# Reading a nanobody's interface with HPr, one substitution at a time

An arginine near the N-terminus of HPr, a phosphocarrier protein of bacterial sugar uptake, offers a binder both a positive charge and a long side chain to lean against. It belongs to the site addressed by the nanobody (VHH) examined here.

Target sequence: MRRCEVVIRKAVGLHARPAADFVRKAERFKSKVRLAKDGVWVNGKSILSILTLAAENGSVVVLEVKGEDEKEAFEALKAKLEDDT

Starting nanobody: DVQLVESGGGLVQPGGSLRLSCAASGFTSSLKSMGWFRQAPGKEREFIGAINLIWGITYYAVSEKGRFTISRDNSKNTLYLQMNSLRPEDTAVYYCAASKSASIDINAEDYNYWGQGTLVTVSS

A model of the two together, with the target as the first chain:
């Protein structure tokens, strides 16, 4: 299991397009993916669940990845969250 | 090109407190997060907690919640670990670690720089 805390630096936060891009990447992996904000965990492969986080620029989000491809998935998804575009 | 030096370890009685320090030197502008790990004899390195150096946001291992506090002195490039209510099972070598990533990773392999460690012994 791999986990990190990421500060969202995207100007628009983790909304529609960034959330869809994240889900599209996450769906390529077999690992279970969870995101959290303020102690509330959501499915990282569900765009509707991610939107409920209401993560804005400066929001603190926890990424958790567990599975057979967790190292690859974690590195890719962590990079997606760190991307400020 | 970054050096981390821990200090403040020693012998302390159960229930006591101790503050560890980690001085960062060299190209410290490349550092975006710093944290603490520990390693008890015969065990793997264990994440304690870390701080994002840009925003000052902390993240702690669940097991250490409430007893240990991470802080820093920006003017001295120094990270602190305040440890309270110490127990014999807290006996370990405590390591300072730093990363070029602003994300706080719980896995030791994701940290770029390490100090030499400082020994904390909790014994009556």
């Amino acid at each position: 299991m791999r986990r990190c805390e990421v500060v969202i630096r995207k100007a628009v936060g983790l909304h529609a397009r960034p959330a869809a891009d994240f889900v599209r990447k996450a769906e390529r992996f077999k690992s279970k993916v969870r995101l959290a904000k303020d102690g509330v965990w959501v499915n990282g492969k569900s765009i509707l669940s991610i939107l409920t986080l209401a993560a804005e620029n400066g929001s603190v989000v926890v990424l958790e990845v567990k599975g057979e491809d967790e190292k690859e998935a974690f590195e890719a998804l962590k990079a997606k969250l760190e991307d400020d575009t | 090109d970054v050096q981390l030096v821990e200090s403040g370890g020693g012998l302390v009685q159960p229930g006591g407190s101790l503050r560890l320090s980690c001085a960062a030197s060299g190209f410290t502008s490349s550092l975006k997060s710093m944290g603490w790990f520990r390693q008890a004899p015969g065990k793997e390195r264990e994440f304690i907690g870390a701080i994002n150096l840009i925003w000052g946001i902390t993240y702690y291992a669940v097991s250490e919640k409430g007893r240990f506090t991470i802080s820093r002195d920006n003017s001295k490039n120094t990270l602190y670990l305040q440890m309270n209510s110490l127990r014999p099972e807290d006996t370990a070598v405590y390591y300072c670690a730093a990363s070029k990533s602003a994300s706080i990773d719980i896995n030791a392999e994701d940290y770029n720089y390490w100090g030499q460690g400082t020994l904390v012994t909790v014994s009556s």

All structures and outcomes here are computed predictions, and real binding may differ. Residues are numbered sequentially along each chain, without an antibody numbering scheme.

In the starting design, that arginine, HPr's Arg2, forms salt bridges with Glu109 and Asp110 of the binder's CDR3 loop and lies against its Asn107. In the same loop, Ile104 and Ile106 pair backbone to backbone with HPr's Glu5 and Arg3, while Ser101, Ser103 and Asp105 reach a target helix. From CDR2, Trp55, Ile57 and Tyr59 rest on HPr's Val7, Val60 and Glu5, respectively. Each candidate is made from, and compared with, the current lead, meaning the best design so far.

## Y59W

The binder's Tyr59 lies against Glu5 on a target strand. With tryptophan in its place, the binder is predicted to end up binding far worse. No reliable pose emerges, so there are no new contacts to inspect. The larger ring may fit poorly where tyrosine sits.

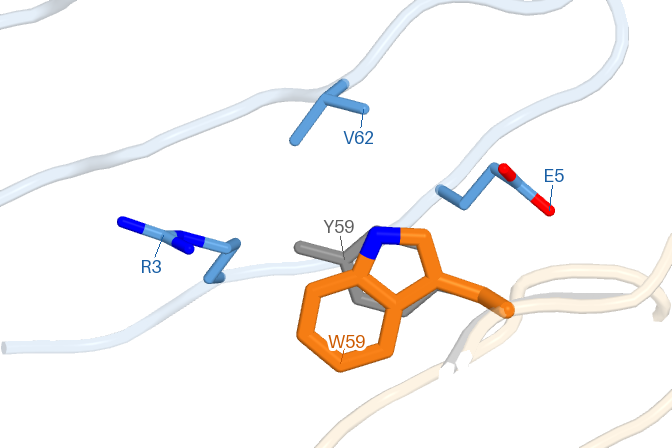
Y59W is laid onto the earlier design's pose, with the old side chain gray, the new one orange, and target residues Arg3, Glu5 and Val62 blue. Dashes in these pictures mark polar contacts in a single prediction; a bond that most other predictions lack is treated as absent in the text.

## S103L

Ser103 in CDR3 hydrogen-bonds to Glu82 on the target helix. The predicted outcome for leucine here, relative to the current lead, is a large loss. The binder cannot be placed with confidence. Leucine removes the hydroxyl and adds bulk, and either could be responsible.

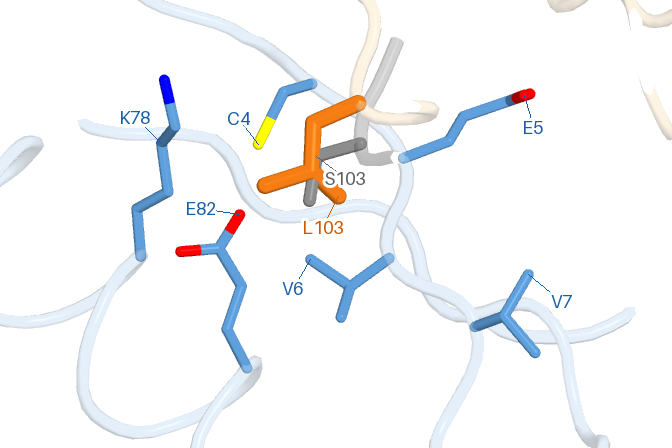
S103L is shown among target residues including Cys4, Val6, Lys78 and Glu82.

## S103Y

This candidate exchanges the same serine, the partner of HPr's Glu82, for tyrosine. When the substitution is introduced, modelled binding is greatly weakened, and the pose is uncertain. Tyrosine has a hydroxyl too, but probably holds it too far from the backbone to stand in for serine's.

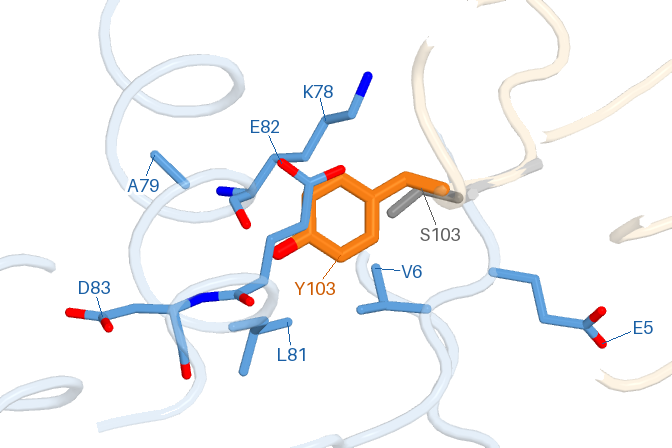
S103Y is overlaid on the earlier design's pose near target residues including Val6, Lys78, Leu81 and Glu82.

## D105V

Asp105 in CDR3 forms a salt bridge with Lys78 on the target helix. With valine there, the binder is expected to bind far better.

Val105 nestles against HPr's Cys4, Phe74 and Lys78, and the binder's Asn107 gains a hydrogen bond to the backbone of HPr's Arg3. This spot between strand and helix appears to be largely hydrophobic, since even lysine is hydrocarbon for most of its length. Covering it with valine is probably worth more than the salt bridge, because aspartate is costly to strip of water. D105V is carried forward.

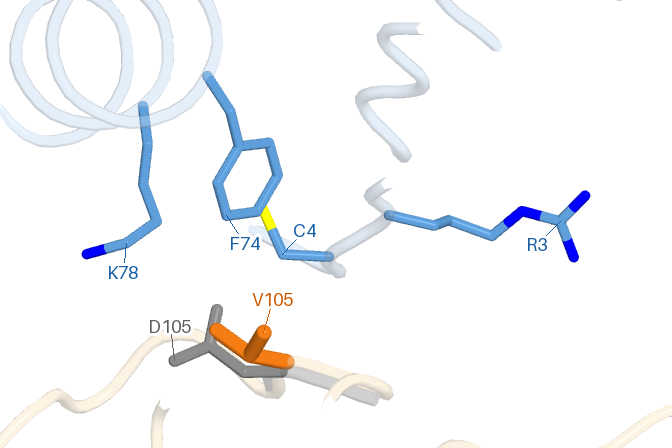
D105V is shown with the target's Arg3, Cys4, Phe74 and Lys78.

## D110I

Asp110 in CDR3 pairs with HPr's Arg2 but also sits near the like charge of its Glu75. For isoleucine at this position, the computed result is a heavy loss. No dependable complex is predicted. A plausible reading is that a purely nonpolar side chain is ill suited to such charged surroundings.

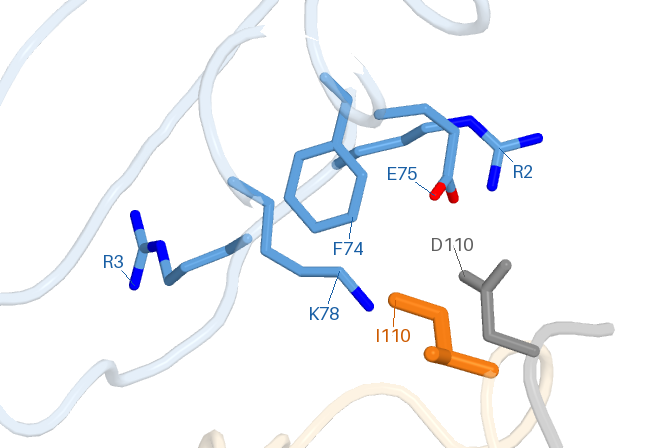
D110I is shown near target residues including Arg2, Glu75 and Lys78.

## I106K

Ile106 in CDR3 pairs with the backbone of HPr's Arg3 and also rests against that residue. When lysine is introduced, predicted binding is severely weakened. The binder's placement becomes uncertain, perhaps because a positive charge beside the target's arginine disturbs the backbone pairing.

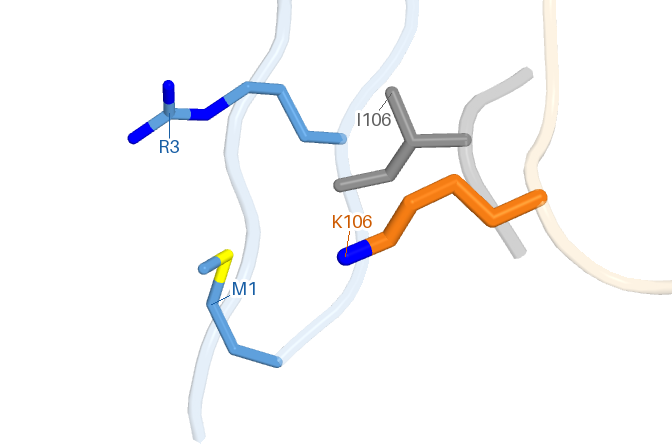
I106K is shown beside the target's Met1 and Arg3.

## D110E

This substitution lengthens the binder's Asp110 by a methylene group, keeping the charge that attracts HPr's Arg2 and opposes its Glu75. The binder ends up binding better in the prediction.

Glu110 only grazes HPr's Lys78, and both the salt bridge and the close approach to Glu75 are gone. Relief from repulsion may outweigh the lost attraction, which is a reason to read a charged residue's whole neighbourhood. D110E joins D105V in the current lead.

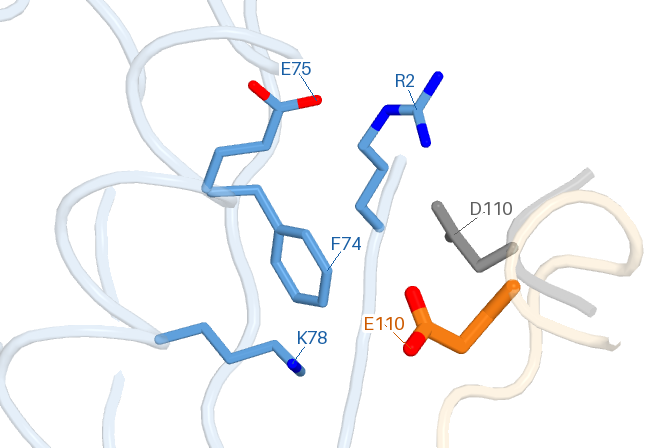
D110E is shown with the target's Arg2, Phe74, Glu75 and Lys78.

## I106L

In the current lead, Ile106 touches HPr's Met1 and Arg3 while bonding to the Arg3 backbone. The modelled outcome for its isomer leucine is a large loss.

Leu106 keeps its hold on Arg3 but no longer touches Met1, and the binder's Glu110 now lies close to HPr's Glu75. Isoleucine branches next to the backbone, which favors an extended strand, so moving the branch may harm both packing and loop shape.

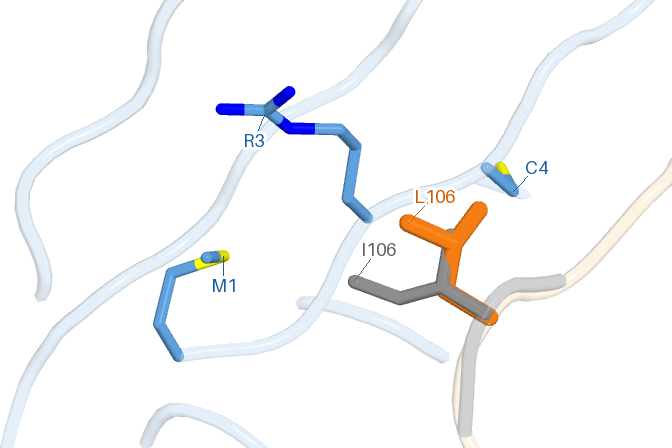
I106L is shown with the target's Met1, Arg3 and Cys4.

## N107S

Asn107 in CDR3 hydrogen-bonds to the backbone of HPr's Met1 and Arg3 and lies along Arg2. When serine replaces it, computed binding falls steeply, and no trustworthy pose remains. Serine is polar, but probably too short to span the backbone groups that the amide reaches.

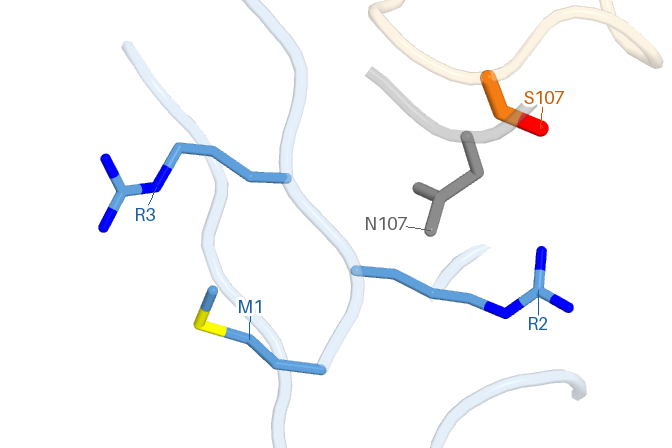
N107S is shown with the target's Met1, Arg2 and Arg3.

## Y59N

The current lead's Tyr59 spreads across HPr's Arg3, Glu5 and Val62. With asparagine instead, the binder is predicted to bind much worse.

Asn59 touches and hydrogen-bonds to Glu5 but leaves Arg3 and Val62. Elsewhere, the binder's Ser101 bonds to HPr's Glu82 and its Ser103 meets Val6, while its Ile106 loses Met1 and its Glu110 nears Glu75. The new contacts apparently cannot repay the lost ring coverage and the less favorable shifts in CDR3.

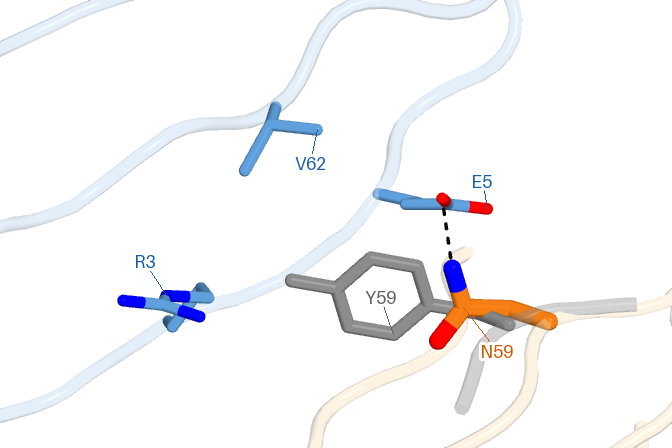
Y59N is shown against the target's Arg3, Glu5 and Val62.

## E110N

The binder's Glu110, which just brushes HPr's Lys78, becomes asparagine. Against the current lead, the predicted outcome is a gain.

Asn110 hydrogen-bonds to HPr's Glu75, and the binder's Ser101 regains its bond to Glu82. A neutral amide can donate a hydrogen bond to a carboxylate that an acidic side chain would repel, which likely explains the advantage. The current lead now carries Val105 and Asn110.

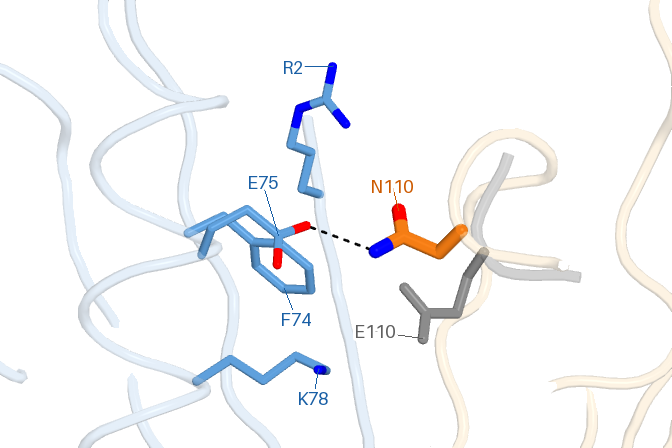
E110N is shown with the target's Arg2, Phe74, Glu75 and Lys78.

## S103R

The binder's Ser103 still hydrogen-bonds to HPr's Glu82. When arginine is introduced here, binding is expected to weaken drastically. The prediction settles on no convincing pose. Arginine could in principle pair with glutamate, but taken with leucine and tyrosine, it suggests that this position lacks room for a large side chain.

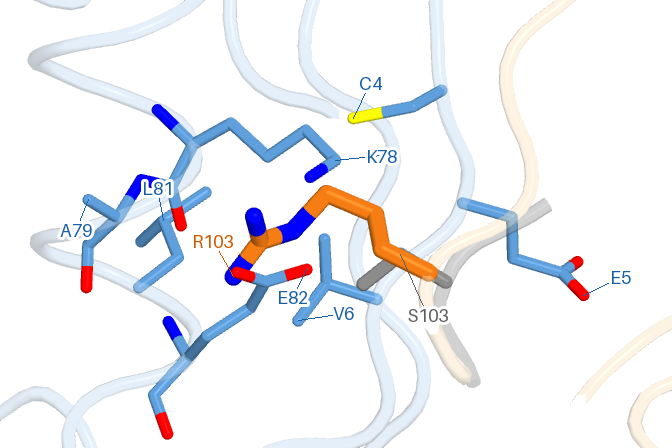
S103R is laid onto the earlier design's pose near target residues including Cys4, Val6, Lys78 and Glu82.

## I104L

Ile104 in CDR3 makes a backbone hydrogen bond with HPr's Glu5. With leucine, the binder is predicted to bind about as well as before.

The bond persists, and the binder's Ser103 picks up contact with HPr's Cys4 and Lys78 without evident benefit. Position 104 seems to work through its main chain, which both isomers supply. The current lead keeps isoleucine.

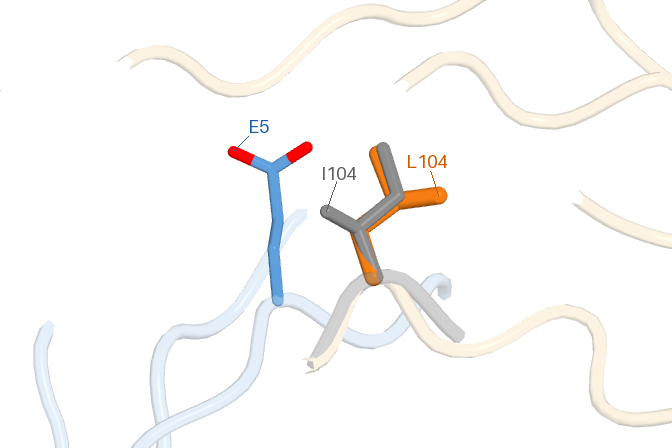
I104L is shown beside the target's Glu5.

## N107K

Lysine replaces the binder's Asn107, whose amide engages the backbone of HPr's Met1 and Arg3. The computed outcome is a major loss, with no reliable placement of the binder. Lysine cannot both donate and accept hydrogen bonds through its side chain, and its charge may be unwelcome beside HPr's Arg2.

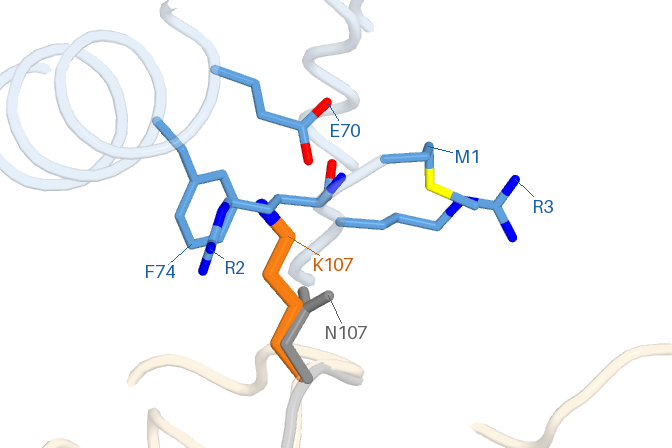
N107K is overlaid on the earlier design's pose near target residues including Met1, Arg2 and Arg3.

## N107D

This candidate keeps the shape of Asn107 but turns the amide that meets HPr's backbone into a carboxylate. Once it is introduced, predicted binding is sharply weakened, and the pose is again in doubt. Aspartate might seem a match for HPr's Arg2, but it cannot donate a hydrogen bond to a backbone carbonyl. With serine and lysine, it points to a need for the amide itself.

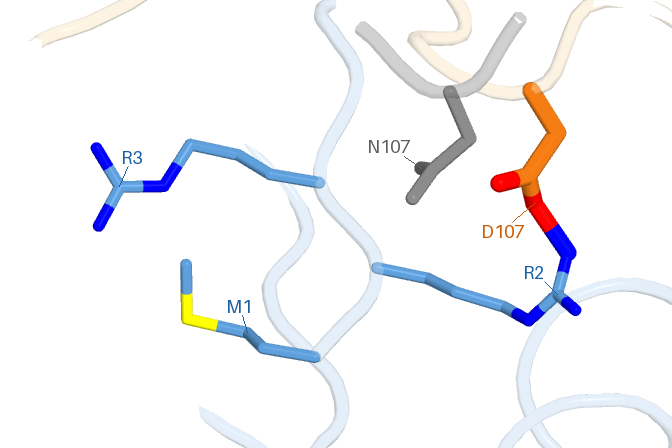
N107D is shown with the target's Met1, Arg2 and Arg3.

## I106L with Asn110 present

Leucine again replaces the binder's Ile106, which contacts HPr's Met1 and Arg3, now in a lead carrying Asn110. The binder ends up far worse in modelled binding.

Leu106 again keeps Arg3 and loses Met1. Since position 110 is now neutral, repulsion from HPr's Glu75 cannot account for both results, making side-chain shape the likelier cause.

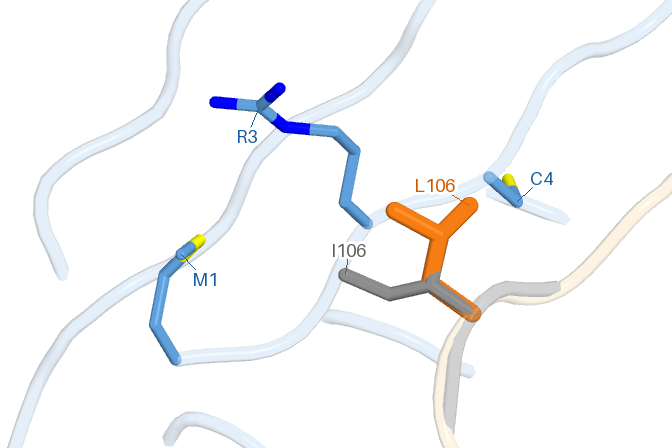
I106L is shown next to the target's Met1, Arg3 and Cys4.

## Y59L

Leucine takes the place of the binder's Tyr59, which covers HPr's Arg3, Glu5 and Val62. Relative to the current lead, the predicted outcome is a loss.

Leu59 reaches only Glu5, although the binder's Ser103 gains contact with HPr's Val6. Hydrophobicity alone apparently does not replace the reach of tyrosine's flat ring, and Tyr59 stays.

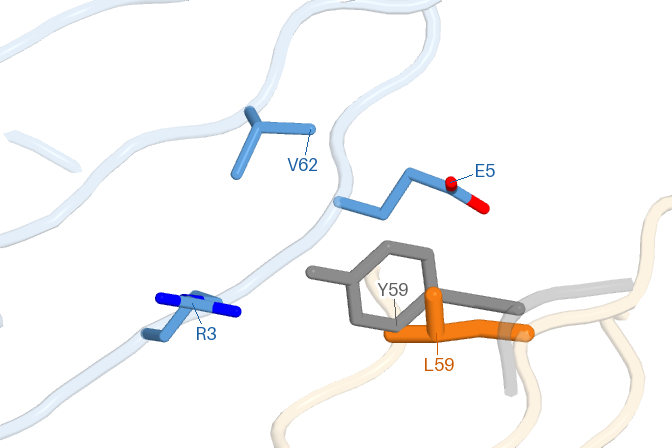
Y59L is shown against the target's Arg3, Glu5 and Val62.

## The final design: D105V+D110N

The best design of the series differs from the start by D105V+D110N, with position 110 passing through glutamate. It is predicted to bind far better than the starting nanobody, and its interface is modelled with confidence.

Final sequence: DVQLVESGGGLVQPGGSLRLSCAASGFTSSLKSMGWFRQAPGKEREFIGAINLIWGITYYAVSEKGRFTISRDNSKNTLYLQMNSLRPEDTAVYYCAASKSASIVINAENYNYWGQGTLVTVSS

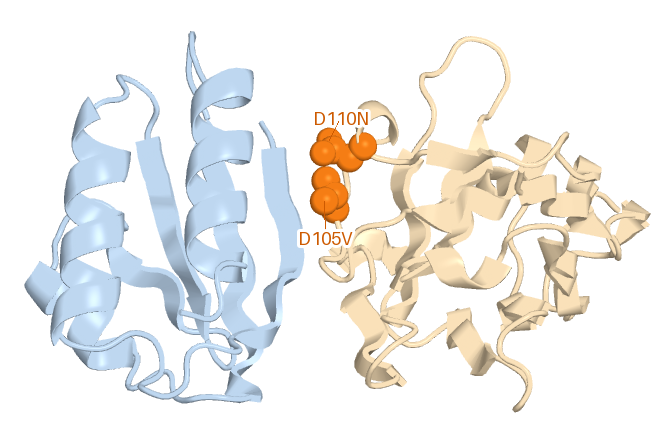
The whole final complex is shown with HPr pale blue, the nanobody pale orange, and its changed side chains, Val105 and Asn110, as orange spheres.

## What HPr wants from a binder

The predictions favor a CDR3 that runs along HPr's first strand, pairing through the backbones of binder positions 104 and 106. Position 104 accepts isoleucine or leucine, whereas 106 favors isoleucine, which also reaches the target's Met1. Position 107 favors asparagine's amide against the target backbone. At 105, a compact hydrophobic side chain suits the patch formed by HPr's Cys4, Phe74 and Lys78.

Toward the helix, they favor small, neutral, polar side chains: serine at 103 for HPr's Glu82 and asparagine at 110 for its Glu75. In CDR2, tyrosine at 59 fares better than tryptophan, asparagine or leucine. The binder's Trp55, Ile57, Ser101 and Glu109 also make contacts, but their preferences are untested.

The predictions argue against bulk at 103, lysine or leucine at 106, loss of the amide at 107, and isoleucine at 110. They also caution against keeping a salt bridge for its own sake, since at both 105 and 110 the favored design gives one up for a neutral residue.